The starting design is a 70-residue minibinder whose first two helices, and the long loop between them, lie against a TusE/DsrC/DsvC family sulfur relay protein from Gammaproteobacteria. All structures and mutational effects described here come from computation, and none from experiment.

Target: MSDSGDFIEQYDRPAVSDPSDPFAGLDPWDEEKARQLAAEEGIELTDDHWQILRALRAHYAEREGKLQAVETLRFMEEQVRSHQLKDLYKLFPNGPVRQATKIAGIPTPHEAVDPHFGSVM

Starting design: SLKALKKRRHEIMKRIAKKQDIPIPKYDKNGNPVPGPGYFGPNSIAIEMAKDPKDKKELKEVIKQIKKAQ

Modelled complex:
């Protein structure tokens, strides 16, 4: 009375795991998790923080999980209305790239190896 | 010496922080920046934050010398 393959009457994969999904290897993230991570950094999240955090997660996905430190800083500066670094530091005083990527639940970009340090021509 | 190079690096970083109107970064006993107000992160970030071309050139040079000395 049993048929091979008959135990798949519905889509049994909880939370779709897409191998190309850059979030597949990361912990679940939601507003509660973000506030917990922010509290570890001494930050109370405001709307200005949330705008940057959501933009940063979208950017991480667009880059297919391949963020670089300088590019991420430039992106974050663009998300602040003034485009000024000092205003970004007001939101993330202890290192905007480090703090924001931590709170956004995405990997903090490693310092790129500086092989091009003297080759900017 | 490596210690002298790291001290020069942190003086340049303090100058950058002052020009950017952000808090002055703190340094450990080895001359490395530590997390806290004004922390830049990796060296590539510090170079990007150096908007004055003279500071950027000096910082690039000292970082290159530190990397060579390590």
């Amino acid at each position: 009375m049993s048929d091979s393959g008959d135990f798949i009457e519905q889509y049994d994969r909880p939370a779709v795991s897409d191998p190309s999904d850059p979030f597949a290897g990361l912990d679940p993230w939601d507003e509660e998790k973000a506030r917990q991570l922010a509290a570890e950094e001494g930050i109370e999240l405001t709307d200005d923080h949330w705008q940057i955090l959501r933009a940063l997660r979208a950017h991480y996905a667009e880059r297919e999980g391949k963020l670089q430190a300088v590019e991420t800083l430039r992106f974050m500066e663009e998300q602040v209305r003034s485009h000024q670094l000092k205003d970004l530091y007001k939101l993330f005083p202890n290192g905007p790239v480090r703090q924001a990527t931590k709170i956004a639940g995405i990997p903090t970009p490693h310092e790129a190896v500086d092989p091009h340090f003297g080759s900017v021509m | 010496s490596l210690k002298a190079l790291k001290k020069r690096r942190h003086e340049i970083m303090k100058r950058i922080a002052k020009k950017q109107d952000i808090p002055i970064p703190k340094y450990d006993k080895n001359g490395n920046p530590v997390p806290g107000p004004g922390y830049f992160g990796p060296n590539s970030i510090a170079i990007e934050m150096a908007k004055d071309p003279k500071d950027k050139k000096e910082l690039k040079e000292v970082i290159k010398q530190i990397k060579k000395a390590q």

The binder's Gln20, Asp21 and Ile22 meet target Leu85, Lys86 and Tyr89. Further along the loop, Gly38 and Tyr39 hydrogen-bond to target Pro93 and Tyr89. Helix 2 rests Ile45, Glu48 and Met49 on the target's helices. Each mutant is compared with the reference, the best design so far.

What does Lys60→Arg + Glu61→Asp do in the binder's third helix? The mutant ranks far worse, and no reliable binding pose emerges. Neither original residue holds a steady contact with the target, and both charges are preserved, so the interface offers no explanation. Aspartate's weaker preference for helices may contribute.

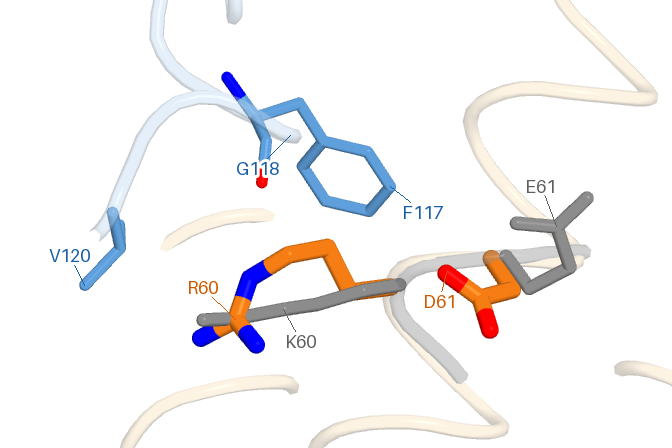
Lys60→Arg + Glu61→Asp laid onto the reference pose near Phe117, Gly118 and Val120, with old side chains gray, new ones orange and target residues blue. In every panel, a dashed line is a polar contact in that particular model; a bond that most other predictions lack is treated as absent in the text.

How does the loop respond to Gly36→Pro + Gly38→Asn? Predicted affinity is much lower, with no dependable placement of the binder. Gly36 only brushes target Pro93 and Asn94, but Gly38 makes a backbone-to-backbone hydrogen bond with Pro93. Glycine permits turns that other residues resist, so either mutation could disturb that geometry.

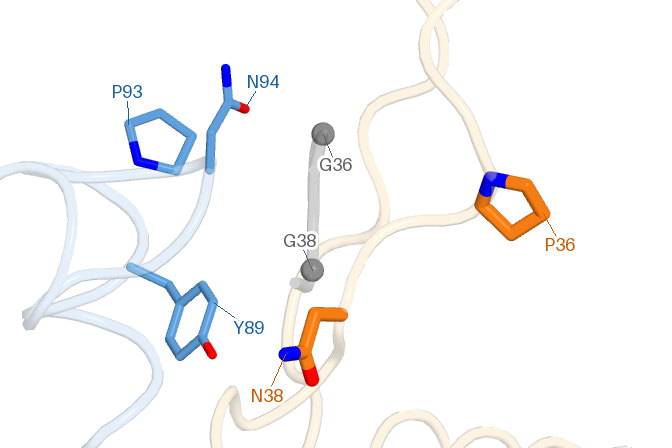
Gly36→Pro + Gly38→Asn on the reference pose, beside target Tyr89, Pro93 and Asn94.

What about Ile63→Met + Lys64→Leu in helix 3? The pair is predicted to be severely damaging, leaving the pose uncertain. Ile63 just grazes target Phe117 and Lys64 has no lasting contact, too little to account for the loss.

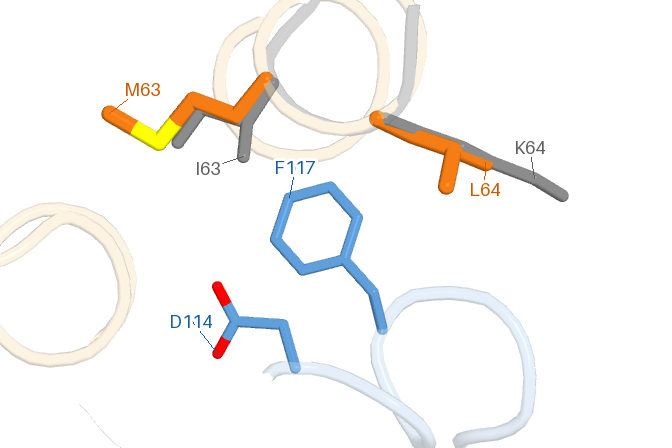
Ile63→Met + Lys64→Leu on the reference pose, with target Asp114 and Phe117.

What happens with Pro42→Ser, just before helix 2? Predicted affinity is higher, and this mutant becomes the reference. Proline packs against target Glu111, whereas serine hydrogen-bonds to that residue's backbone. Proline has no hydrogen-bond donor, so serine plausibly suits this exposed stretch of main chain better. Binder Glu48 also gains packing on target Leu73, and Lys51 forms a salt bridge with target Glu77.

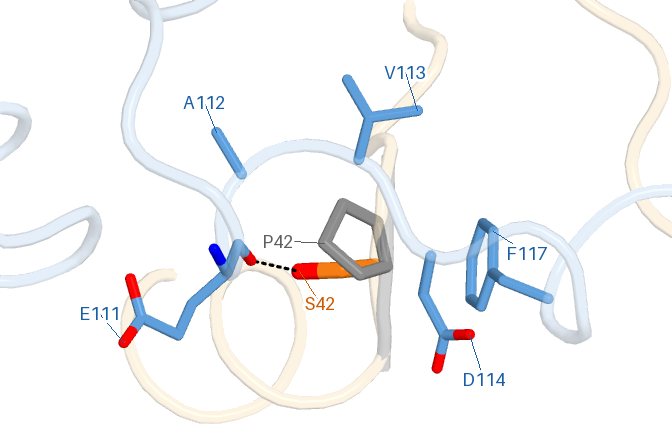
Pro42→Ser beside target residues Glu111 to Asp114 and Phe117, with the old binder laid onto the new pose.

Next door, how does Asn43→Lys fare? It ranks far worse. Both side chains pack on target Phe117, and the mutant even adds contacts there through Ala46 and Ile63, while Glu48 loses target Leu73. A long, charged side chain may fit this spot poorly, though the contacts do not settle the cause.

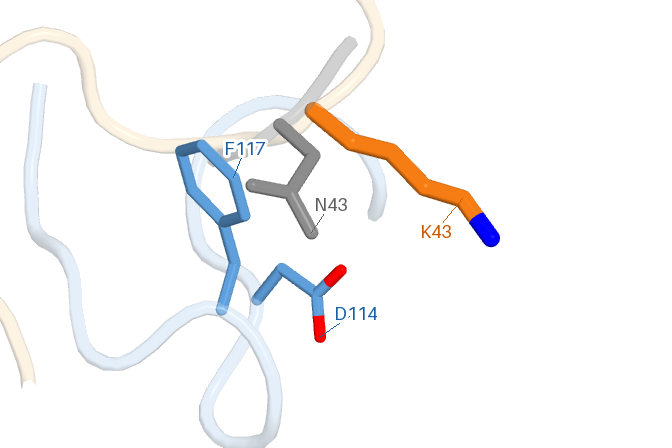
Asn43→Lys with target Asp114 and Phe117.

Does Phe40→Ile in the loop make a difference? It is predicted to be tolerated, ranking about level, and the reference stays. Phenylalanine packs on target Phe117, while isoleucine only skims it and Tyr89. Binder Arg9 picks up Phe117 and Glu48 lets go of Leu73. An aromatic ring seems dispensable here.

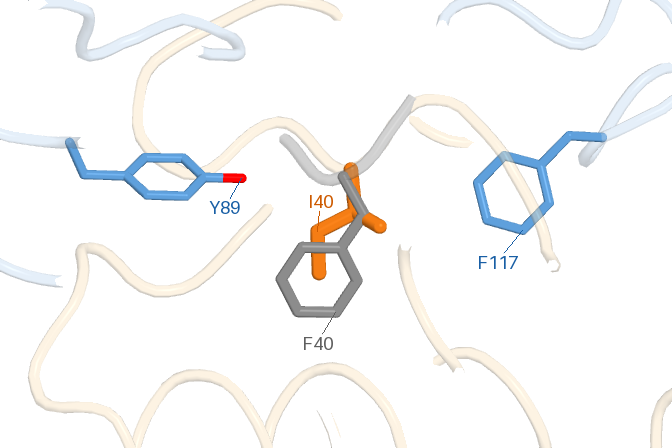
Phe40→Ile near target Tyr89 and Phe117.

And its neighbour, Tyr39→Leu? Predicted affinity is far lower. Tyr39 hydrogen-bonds through its backbone to target Tyr89 and packs on Phe117. With leucine the binder shifts, leaving only glancing contacts from this position to target Leu73, Leu85, Tyr89 and Met121, and Gly38 loses its bond to Pro93. The tyrosine probably holds the loop in register.

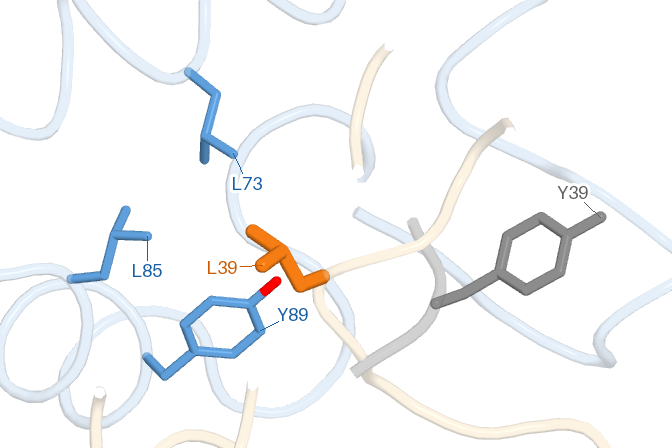
Tyr39→Leu with target Leu73, Leu85 and Tyr89, the old binder laid onto the new pose.

What comes of Gln20→Ser at the end of helix 1? The mutant ranks worse. Glutamine packs on target Leu85, but serine seems too short, hardly reaching Leu85 or Lys86. Despite some new contacts elsewhere, the Lys51 salt bridge to target Glu77 and the packing of Glu48 on Leu73 disappear.

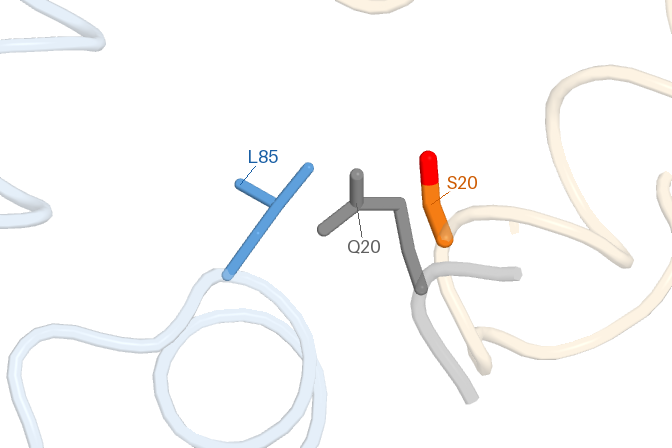
Gln20→Ser beside target Leu85.

How about Ile22→Ser + Glu48→Arg, in the loop and helix 2? Together they are predicted to be highly damaging, and no convincing complex forms. Ile22 packs on target Lys86 and Tyr89, while Glu48 packs on Val70, Leu73 and Arg74 and makes a salt bridge with that arginine. One mutation removes hydrophobic bulk and the other sets like charges face to face; either could be responsible.

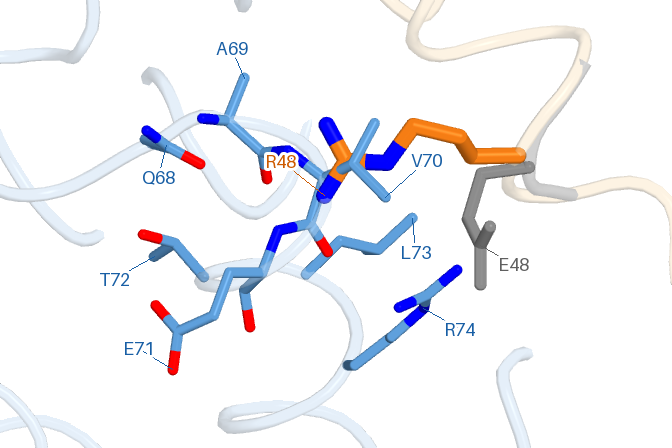
Glu48→Arg on the reference pose, facing target residues Gln68 to Arg74.

What is the effect of Gln20→Leu + Tyr27→Glu? This mutant ranks better and takes over as the reference. Leucine keeps the packing on target Leu85, now with a fully nonpolar side chain, while loop position 27 has no steady contact before or after. Binder Arg9 gains target Phe117, and Met49 replaces Glu48 against Leu73. The leucine pairing is an appealing explanation, but neither mutation is tested alone.

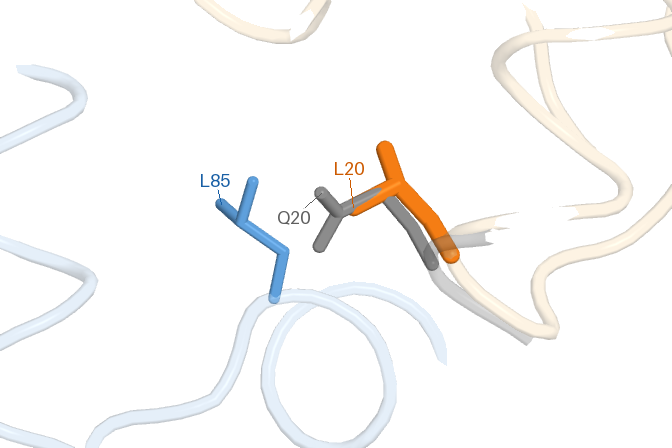
Gln20→Leu beside target Leu85.

From there, what does Leu20→Ile + Gln70→Met bring? Predicted affinity is lower. Isoleucine makes only faint contact with target Leu85 and Lys86, and the binder's terminal residue 70 has no stable contact in either form. Branching close to the backbone may cost the reach that leucine and glutamine share, although the methionine cannot be excluded.

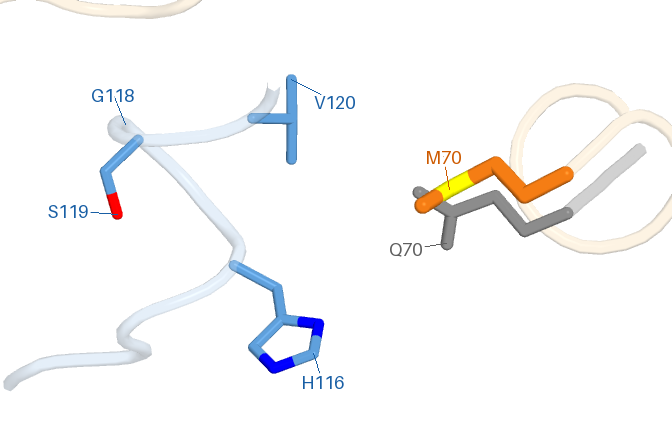
Gln70→Met near target His116, Gly118, Ser119 and Val120.

How is Ile45→Ala received in helix 2? It ranks far worse, with no trustworthy pose. Ile45 packs on target Ala69 and Leu73, and a lone methyl group presumably cannot cover that hydrophobic patch. Since this is a single mutation, the loss belongs to this position.

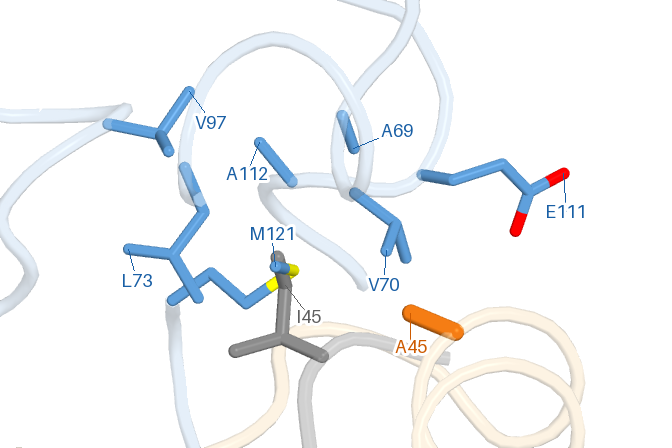
Ile45→Ala on the reference pose, among target residues including Ala69, Val70, Leu73 and Val97.

What if Ser42→Pro restores the original residue? Predicted affinity drops sharply. Serine's hydrogen bond to the target Glu111 backbone and its packing on Ala112 give way to simple packing on Glu111. Binder Arg9, Pro33 and Tyr39 all lose target Phe117. Serine is thus favored in both backgrounds, perhaps because it helps seat the whole loop.

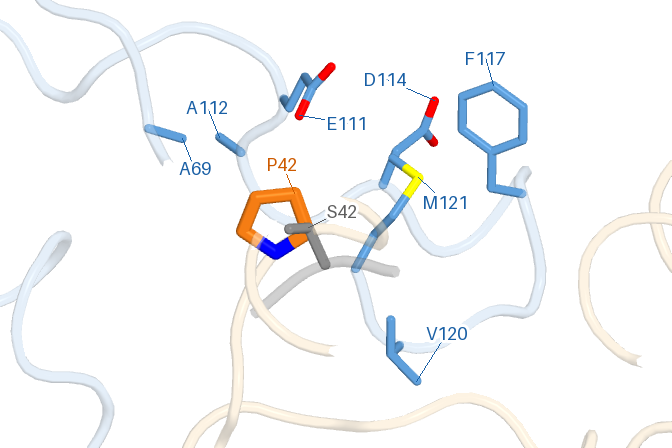
Ser42→Pro near target Glu111, Ala112, Asp114 and Phe117.

Where does His10→Phe + Phe40→Met lead? The combination is predicted to be advantageous and becomes the reference. Position 10, in helix 1, makes no steady target contact either way. Met40 lightly touches target Tyr89 and Ala112, as phenylalanine does in the preceding reference, and also brushes Phe117. The clearer gains lie elsewhere: binder Asp28 hydrogen-bonds to target Ser119, and Asn32 packs on Gly118 and Ser119, though Met49 loses Leu73. The loop may settle differently, but neither mutation can take sole credit.

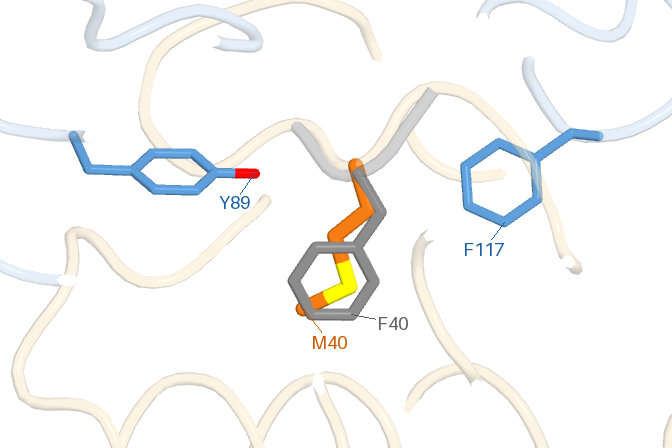
Phe40→Met near target Tyr89 and Phe117.

What follows from Tyr39→Met + Asn43→Ser? The mutant ranks far worse and cannot be placed with confidence. Both original residues pack on target Phe117, and Tyr39 also has its backbone bond to Tyr89. The result agrees with the earlier losses at both positions without separating their roles.

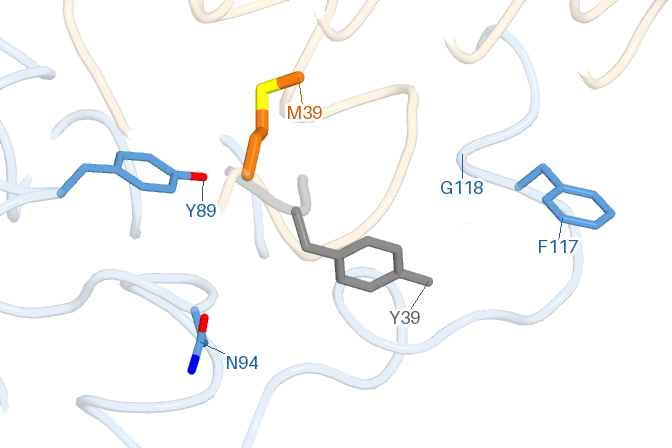
Tyr39→Met on the reference pose, with target Tyr89, Asn94, Phe117 and Gly118.

What does Ser44→Phe do in helix 2? Predicted affinity is lower. Serine scarcely meets target Val70 and Glu111, whereas phenylalanine packs on Glu111 and Phe117. However, binder Arg9 loses its hydrogen bond to the Phe117 backbone, and Asp28 and Pro33 lose theirs to Ser119. The ring appears to buy packing at the expense of these bonds.

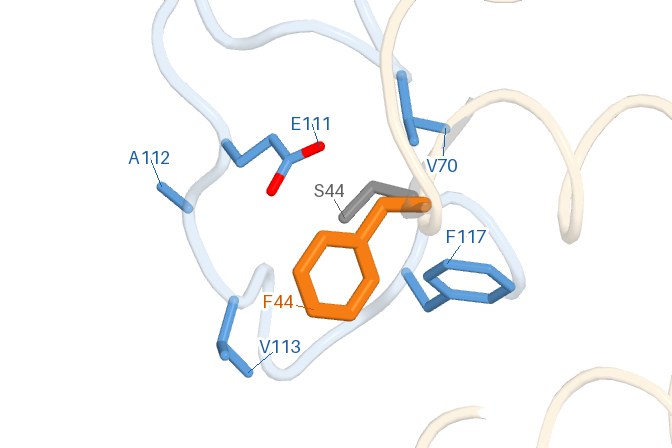
Ser44→Phe near target Val70, Glu111, Ala112, Val113 and Phe117, with the old binder laid onto the new pose.

The best design overall carries His10→Phe + Gln20→Leu + Tyr27→Glu + Phe40→Met + Pro42→Ser. It ranks far better than the start, and its interface is modelled with confidence.

Final design: SLKALKKRRFEIMKRIAKKLDIPIPKEDKNGNPVPGPGYMGSNSIAIEMAKDPKDKKELKEVIKQIKKAQ

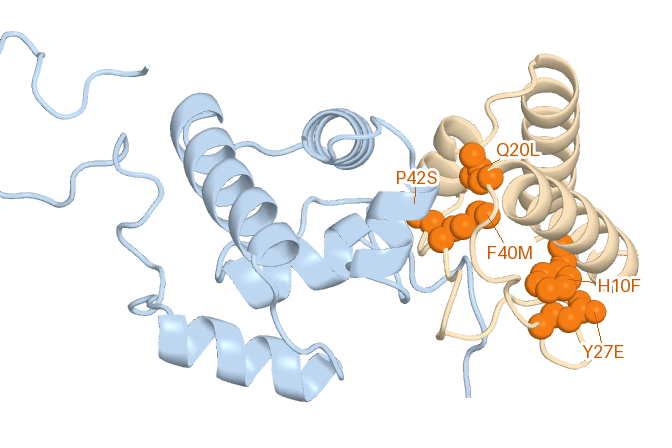
The whole final complex, with the target pale blue, the binder pale orange and side chains that differ from the start as orange spheres.

What, then, does this target want? On its helices, the predictions favor hydrophobic cover: a bulky Ile45 on target Ala69 and Leu73, and a side chain with leucine's reach at binder position 20 against Leu85, with Ile22 and Met49 meeting Tyr89. The best design also pairs charges, setting binder Asp21, Glu48 and Lys51 against target Lys86, Arg74 and Glu77.

Along the target's loops, the predictions favor hydrogen bonds to the backbone: Ser42 to Glu111, Gly38 to Pro93, Gly41 to Asp114, Arg9 to Phe117 and Pro33 to Ser119. Binder Tyr39 and Asn43 are best kept against target Phe117, while position 40 accepts several hydrophobic residues. The predictions argue against proline at 42, lysine at 43, a large ring at 44, shortening 20 or 45, and replacing Tyr39. Paired mutations also counsel caution with the loop glycines, Ile22, the charge of Glu48, and even helix 3, which has little contact with the target.